Substitutions in a minibinder against an XRE family transcriptional regulator

The target was a transcriptional regulator of the XRE family, a group of helix-turn-helix DNA-binding proteins.

Target sequence, possibly a single domain: MTMMHSPPHPGEVLKELYLEPLNLTITEAAKGLQIARKTLSMLVNCHAGVSAEMALKLAKAFNTTPESWLNMQQQYSLWESERAVDTSQIRTFSWPHNENEHRA

The site combined a methionine-rich N-terminal loop, a second short loop, and a helical surface mixing glutamates with hydrophobic side chains. The binder was a helical minibinder of 92 residues.

Starting binder sequence: MSEEERRRLRRRRIKKLLYRLDLLIWIAKNVSGIPDEELEPFKQVLYKYASIINAAEANGIELSTEFLEEIIRALEEAERELLEMIAAAIRQ

Computed backbone of the complex, before any changes:
């Protein structure tokens, strides 16, 4: 086993570090989180991300912070998108130059 | 359940615990901001037992039930300690 090189999906973290160790089924956890079972299942199976509302609920339920859940989601999303999104043709916009550069 | 089946279940649990510890180290560093120096003991536990399990599999070595249970206890303790450390880092 080697050190992790990419951000885990927050759903995997939720499943592996919270639901399974606590012996919580998706049904039980969804009830406690006051969300639809399908909503939680989509997250746990990594088919949906963590919204701000979900982050607040997860933080309360598992004694963490909403910021830690949103940070995980952000890191995963950027990592995933960097592999899928081609930015080579994106124009870089510049702030206005001062007069010195114009004359130089 | 045969003794061989019990050892197989323990090896499977150890692989799961190794994976969980790896995830937790990543979170501790990259989300919780815990310094590498404080994470080093957990990395050493991970590398040690991952190496032992991988070498045993590669060489067909059967590890005793007692040793497998020792590994499980060590990994569970490391997980508990790191979770407490993460919780302290998040404390409001």
């Amino acid at each position: 086993m080697t050190m992790m090189h990419s951000p885990p999906h927050p759903g995997e973290v939720l499943k592996e570090l919270y639901l399974e160790p606590l012996n919580l089924t998706i049904t039980e956890a969804a009830k406690g989180l006051q969300i639809a079972r399908k909503t939680l299942s989509m997250l746990v199976n990594c088919h949906a991300g963590v919204s701000a509302e979900m982050a607040l609920k997860l933080a309360k339920a598992f004694n963490t912070t909403p910021e830690s859940w949103l940070n995980m989601q952000q890191q995963y999303s950027l990592w995933e998108s960097e592999r899928a999104v081609d930015t080579s043709q994106i124009r870089t916009f510049s702030w206005p130059h001062n007069e010195n550069e114009h004359r130089a | 359940m045969s003794e061989e089946e019990r050892r197989r279940l323990r090896r499977r649990r150890i692989k799961k615990l190794l994976y969980r510890l790896d995830l937790l180290i990543w979170i501790a560093k990259n989300v919780s901001g815990i310094p590498d120096e404080e994470l080093e003991p957990f990395k050493q536990v991970l590398y040690k037992y991952a190496s032992i399990i991988n070498a045993a599999e590669a060489n067909g070595i059967e590890l005793s039930t007692e040793f497998l249970e020792e590994i499980i206890r060590a990994l569970e303790e490391a997980e508990r300690e790191l979770l407490e450390m993460i919780a302290a880092a998040i404390r409001q």

All structures and binding outcomes here were predicted by computer rather than measured, with designs ranked by a model's score for the interface. Each step was made on the best design so far, called the baseline, and compared with it.

Step 1 combined R20Y and L24F in the binder's first helix. The starting design could not be placed reliably on the target, so Arg20 and Leu24 had no assignable partners. The pair was predicted to diminish binding. The aromatic variant had no dependable pose either, leaving the cause unknown.

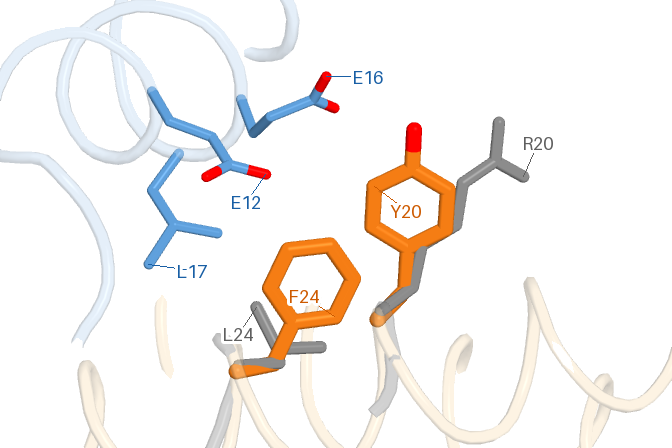
R20Y and L24F, with the old binder overlaid on the new pose, old side chains in gray, new ones in orange, and target Glu12, Glu16 and Leu17 in blue. Dashes in these pictures mark polar contacts in a single prediction; the text counts only contacts that most of the models share.

Step 2 made R20A and D22L in the same helix, replacing two charged residues whose contacts were likewise undefined. This variant was inferior by the score. Its placement remained uncertain, so no contact could explain the result.

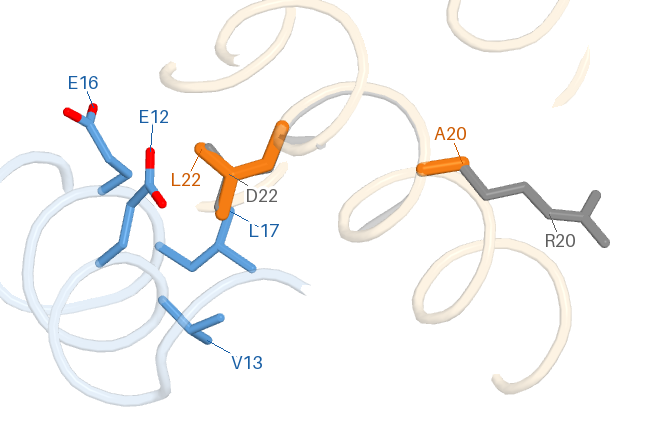
D22L and R20A near target Glu12, Val13, Glu16 and Leu17, with the old binder overlaid on the new pose.

In step 3, A50Y enlarged a second-helix alanine with no known partner. The substitution was predicted to be tolerated, without a gain. The pose was still unresolved, and the starting design remained the baseline.

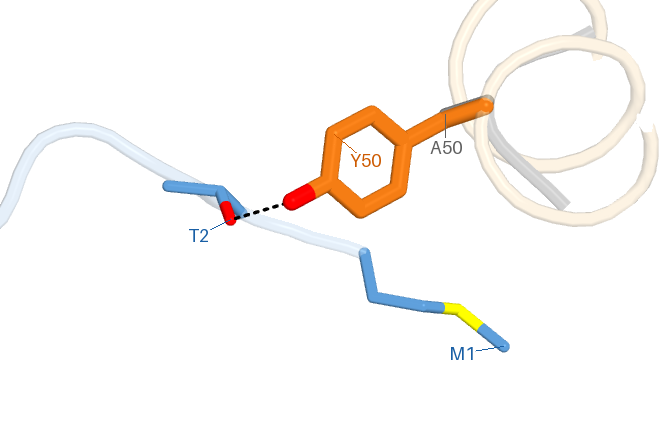
A50Y beside target Met1 and Thr2.

Step 4 introduced L46F and N54D, also at second-helix positions with no defined contacts. Together they were predicted to boost binding, and both entered the baseline. The binder now had a credible pose. Phe46 rested against target Met1, Thr2 and Met3, while Asp54 touched target Met1 and hydrogen-bonded to its backbone. A broad ring and a hydrogen-bond acceptor plausibly helped hold the target's N-terminus, although their contributions were not separated.

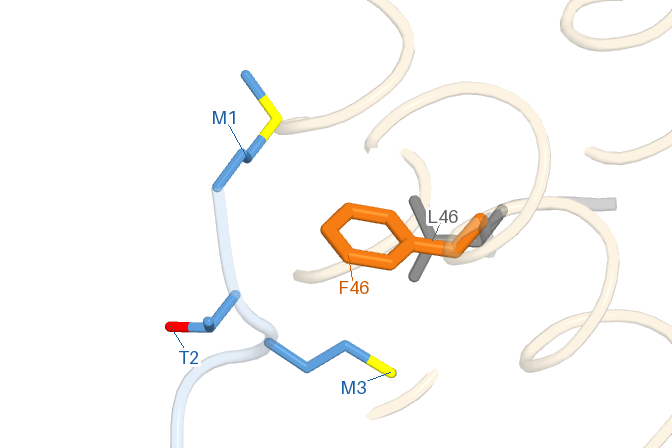
L46F with target Met1, Thr2 and Met3.

Step 5 returned to the first helix with R20I and D22S. Arg20 had lain against target Glu16 and Leu17, and Asp22 against target Met3 and Met4, with a hydrogen bond to the Met4 backbone. The pair was expected to reduce affinity. Ile20 only grazed Leu17, and Ser22 kept the hydrogen bond but packed only on Met3. Binder Lys16 and Leu23 lost their packing on target Glu16, though binder Tyr19 reached Met4. The shorter side chains probably covered the site less fully.

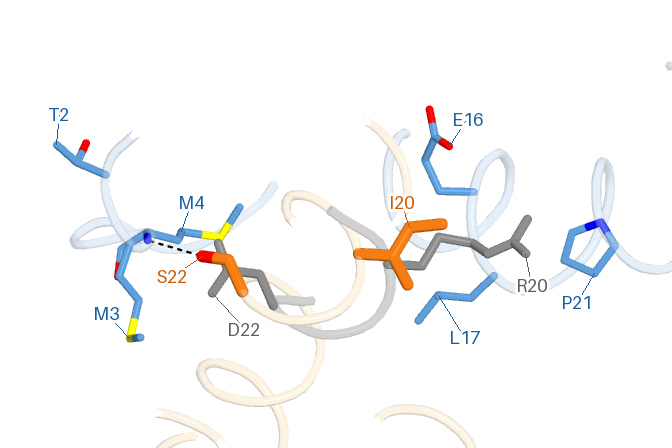
D22S and R20I among target Met3, Met4, Glu16 and Leu17.

Step 6 paired D22F with N30Y. Asp22 had engaged target Met3 and Met4, while Asn30, farther along the first helix, had hydrogen-bonded through its backbone to target Gln75. The combination was predicted to be very damaging. No reliable pose remained. Two large rings may have crowded the interface, but there were no contacts to confirm this.

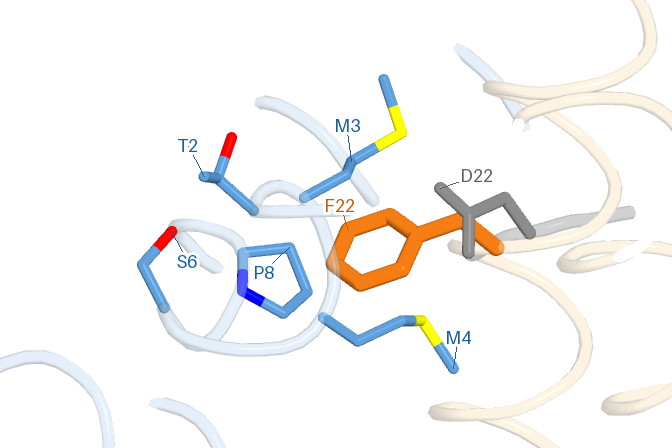
D22F near target Met3, Met4, Ser6 and Pro8.

In step 7 the substitutions were Y19W and A50L. Tyr19, in the first helix, had hydrogen-bonded to target Glu12 and leaned on Glu12 and Glu16, and Ala50 had touched target Met1. By the score, the variant was far inferior. It could not be positioned with confidence, perhaps because one or both larger side chains did not fit.

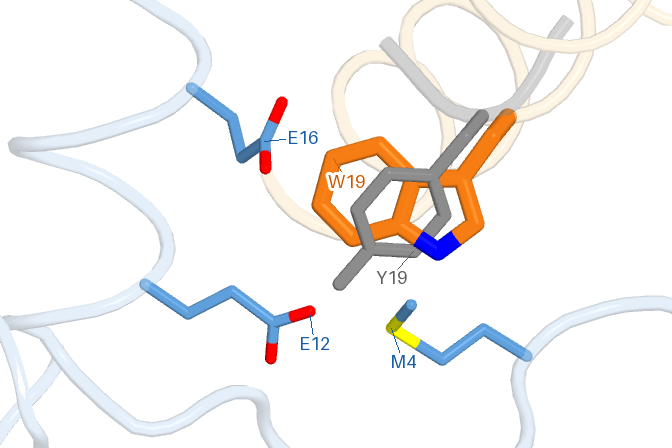
Y19W with target Met4, Glu12 and Glu16.

Step 8 made the single substitution W26S. The first-helix Trp26 had spread across target Met4, Pro7, Pro8 and Gln75. Serine was predicted to diminish binding sharply, and the pose became uncertain. A flat indole ring packs well against proline and methionine, and a small polar side chain probably could not replace that surface.

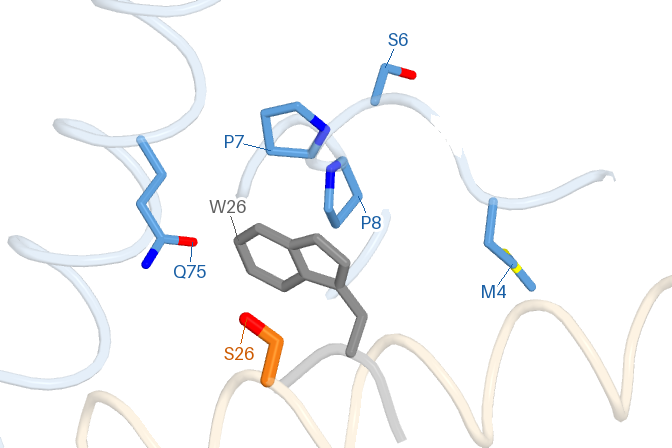
W26S facing target Met4, Pro7, Pro8 and Gln75.

Step 9 moved to the third helix with L83R, where Leu83 had made no consistent contact with the target. This substitution was expected to enhance affinity greatly and was carried forward. Arg83 hydrogen-bonded to the backbone of target Leu17, and binder Ile90 gained packing on target Thr65. Arginine is long and ends in hydrogen-bond donors, so it likely reached a backbone carbonyl that leucine could not use.

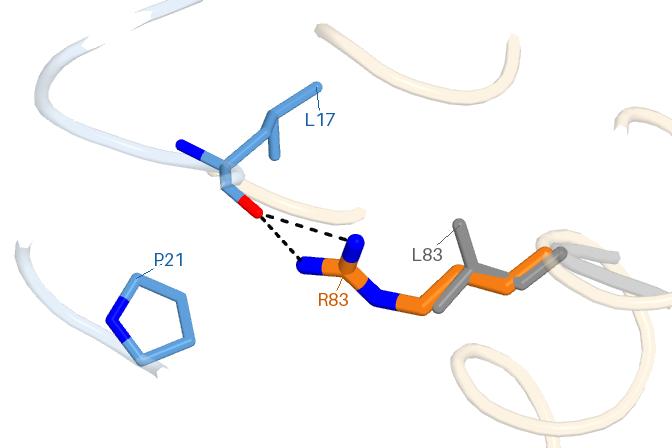
L83R beside target Leu17 and Pro21.

Step 10 combined D22M and I27L in the first helix. Asp22 had held target Met3 and Met4, and Ile27 had contacted target Val13 and Met72. The pair was predicted to be harmless, but offered no gain and was not kept. Met22 packed on Met3 and Met4 without the hydrogen bond, Leu27 retained only Met72, and binder Lys15 and Asp54 stopped packing on target Met1. Flexible hydrophobic packing by Met22 may have offset these losses.

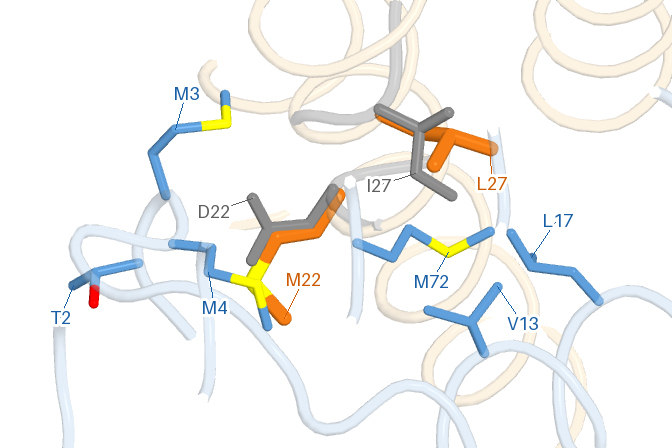
D22M and I27L among target Met3, Met4, Val13 and Met72.

Step 11 placed two glutamines in the first helix, W26Q and V31Q. In this baseline Trp26 had covered target Met4, Ser6, Pro7 and Pro8, and Val31 had met target Ser68 and Asn71. The change was predicted to be very harmful. Gln26 kept only Met4, while Gln31 touched target Ser68 and Met72. Binder Tyr19 gained Met4, but binder Asn30 and Ile90 lost their links to target Gln75 and Thr65. Uncovering the prolines was a likely cause, consistent with W26S, though V31Q may have contributed.

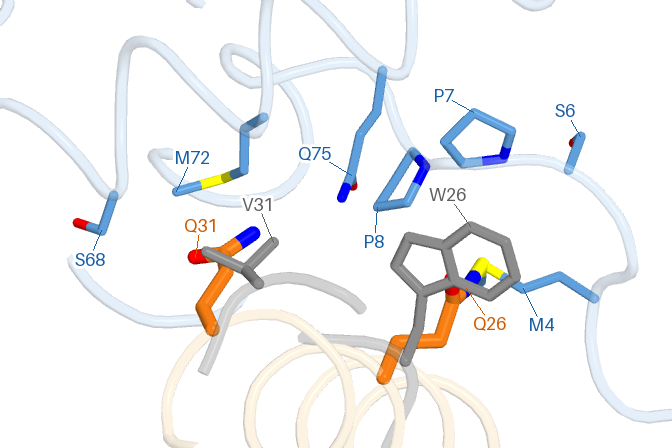
W26Q and V31Q with target Met4, Pro7, Pro8, Ser68 and Met72.

In step 12, R20Y accompanied I27Y. Arg20 had rested on target Leu17 and Pro21, and Ile27 on target Val13 and Met72. The two tyrosines were expected to reduce affinity severely. The model found no trustworthy placement, possibly because rigid rings did not fit against the target's helices.

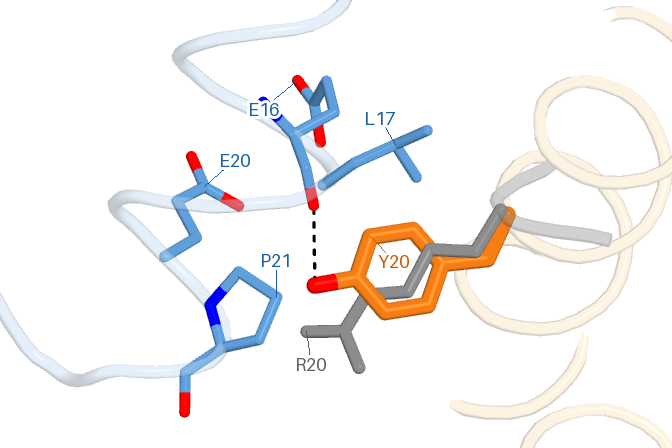
R20Y near target Glu16, Leu17, Glu20 and Pro21.

Step 13 made K16R and I25N in the first helix. Lys16 had formed salt bridges with target Glu16 and Glu20, and Ile25 had touched target Met3. The variant was about level by the score, so the baseline stood. Arg16 preserved both bridges and packed on Glu20, and Asn25 still met Met3. Binder Tyr47 gained packing on target Thr2 and a hydrogen bond to the Met3 backbone, while binder Ile90 left target Thr65. Either positive side chain seemed to suit the glutamates.

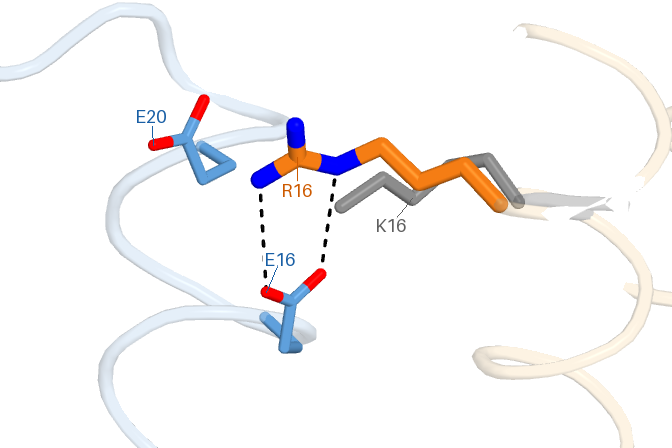
K16R facing target Glu16 and Glu20.

Step 14 paired D22E with N30I. Asp22 had packed on target Met3 and Met4 and bonded to the Met4 backbone, and the backbone of Asn30 had bonded to target Gln75. These substitutions were predicted to diminish binding. Glu22 kept the aspartate's contacts, but Ile30 touched Gln75 without a hydrogen bond. Binder Lys15 and Leu18 also lost target Met1, and binder Lys43 lost target Met3, suggesting a shift in fit that either substitution could have caused.

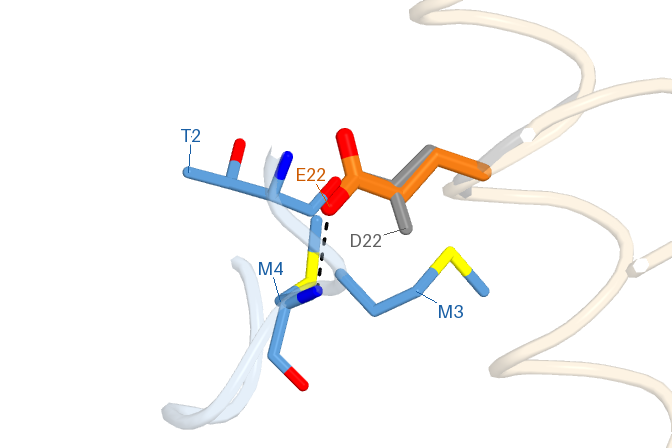
D22E beside target Thr2, Met3 and Met4.

Step 15 tested R91Q at the end of the third helix, where Arg91 had no lasting partner on the target. Predicted binding was essentially unchanged, and the substitution was not retained. Gln91 found no steady partner either, so the position probably lay outside the working interface.

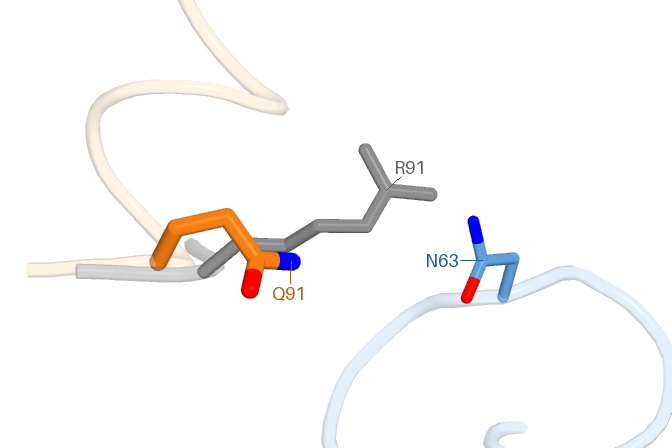
R91Q with target Asn63.

In step 16, A50S added a hydroxyl to a side chain that had only brushed target Met1. It was predicted to be tolerated, and the baseline stayed as it was. Ser50 hydrogen-bonded to the Met1 backbone, while binder Asp54 lost its packing there. The two effects may have cancelled, and a new hydrogen bond often adds little when it merely replaces one to water.

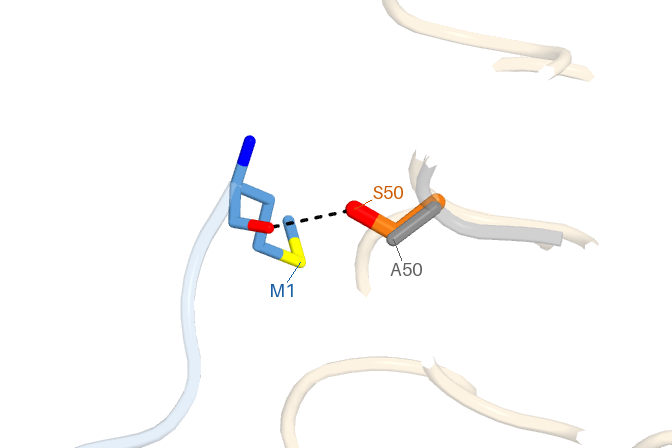
A50S next to target Met1.

Step 17 tried D22F alone, replacing the aspartate that lay on target Met3 and Met4 and bonded to the Met4 backbone. The substitution was predicted to be harmful. Phe22 touched both methionines but made no hydrogen bond. Binder Lys15 and Leu18 lost target Met1, and binder Leu23 lost Met4. Since the D22M variant had given up the same bond at no net cost, the rigid ring's effect on neighboring packing seemed the likelier explanation.

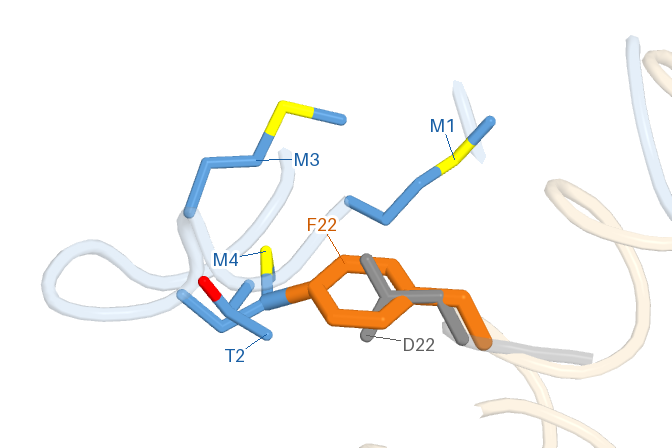
D22F alongside target Met1, Thr2, Met3 and Met4.

Step 18 combined Y19R in the first helix with I90Q in the third. Tyr19 had packed on target Glu12 and Glu16 and hydrogen-bonded to Glu12, and Ile90 had touched target Thr64 and Thr65. The pair was predicted to be advantageous and joined the baseline. Arg19 formed a salt bridge with Glu12, Gln90 kept Thr65, and binder Leu23 gained packing on Glu12. Placing a positive charge at this acidic patch plausibly helped, although neither substitution was tested alone.

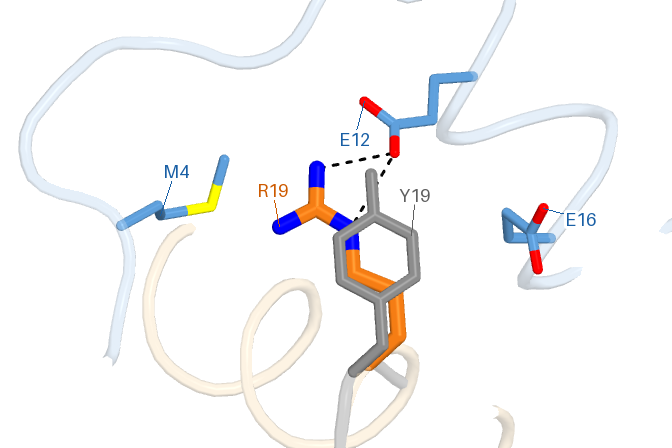
Y19R near target Met4, Glu12 and Glu16.

Step 19 made W26F, where Trp26 had contacted target Met4, Pro7, Pro8 and Gln75. Phenylalanine was expected to reduce affinity and was not adopted. It retained the methionine and both prolines but no longer reached Gln75. The penalty was milder than in the serine and glutamine variants, suggesting that both an aromatic face and its size mattered.

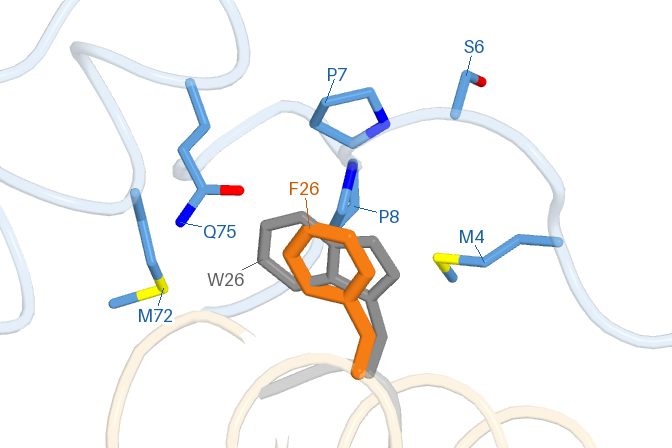
W26F among target Met4, Pro7, Pro8 and Gln75.

The best design overall was that of step 18, carrying Y19R, L46F, N54D, L83R and I90Q. It was far superior to the start by the score, and its interface was modelled with confidence.

Final binder sequence: MSEEERRRLRRRRIKKLLRRLDLLIWIAKNVSGIPDEELEPFKQVFYKYASIIDAAEANGIELSTEFLEEIIRALEEAERELREMIAAAQRQ

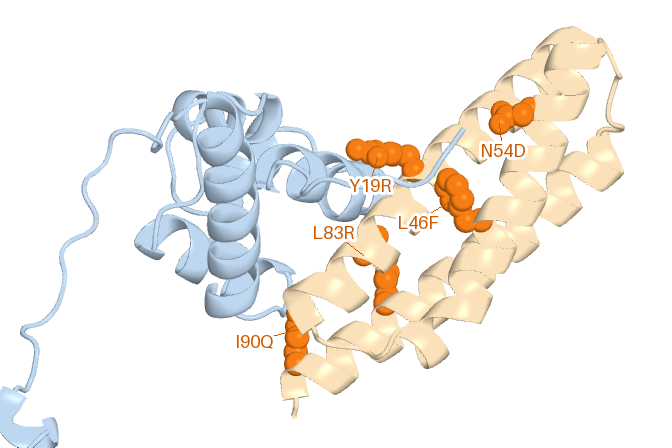
The whole final complex, with the target in pale blue, the binder in pale orange, and side chains that differ from the start as orange spheres.

The predictions favored a binder whose first helix carried most of the interface, with a large aromatic residue, best of all Trp26, over target Met4, Pro7 and Pro8. Beside it, aliphatic Leu23, Leu24 and Ile27 covered target Val13, Leu17 and Met72. Positive side chains suited the acidic patch, with binder Lys16 facing target Glu16 and Glu20 and binder Arg19 facing target Glu12. Long arginines at binder positions 20 and 83 met target Leu17, the first by packing and the second through a hydrogen bond to its backbone.

At the target's N-terminus, the predictions favored the binder's aromatic Phe46 together with the hydrogen-bond acceptor Asp54, and aspartate at position 22, where methionine was tolerated in one pairing. They argued against shrinking Trp26 or putting phenylalanine at position 22. Every variant that replaced binder Arg20 or Asn30 was also predicted to bind less well, a less certain warning because each carried a second substitution.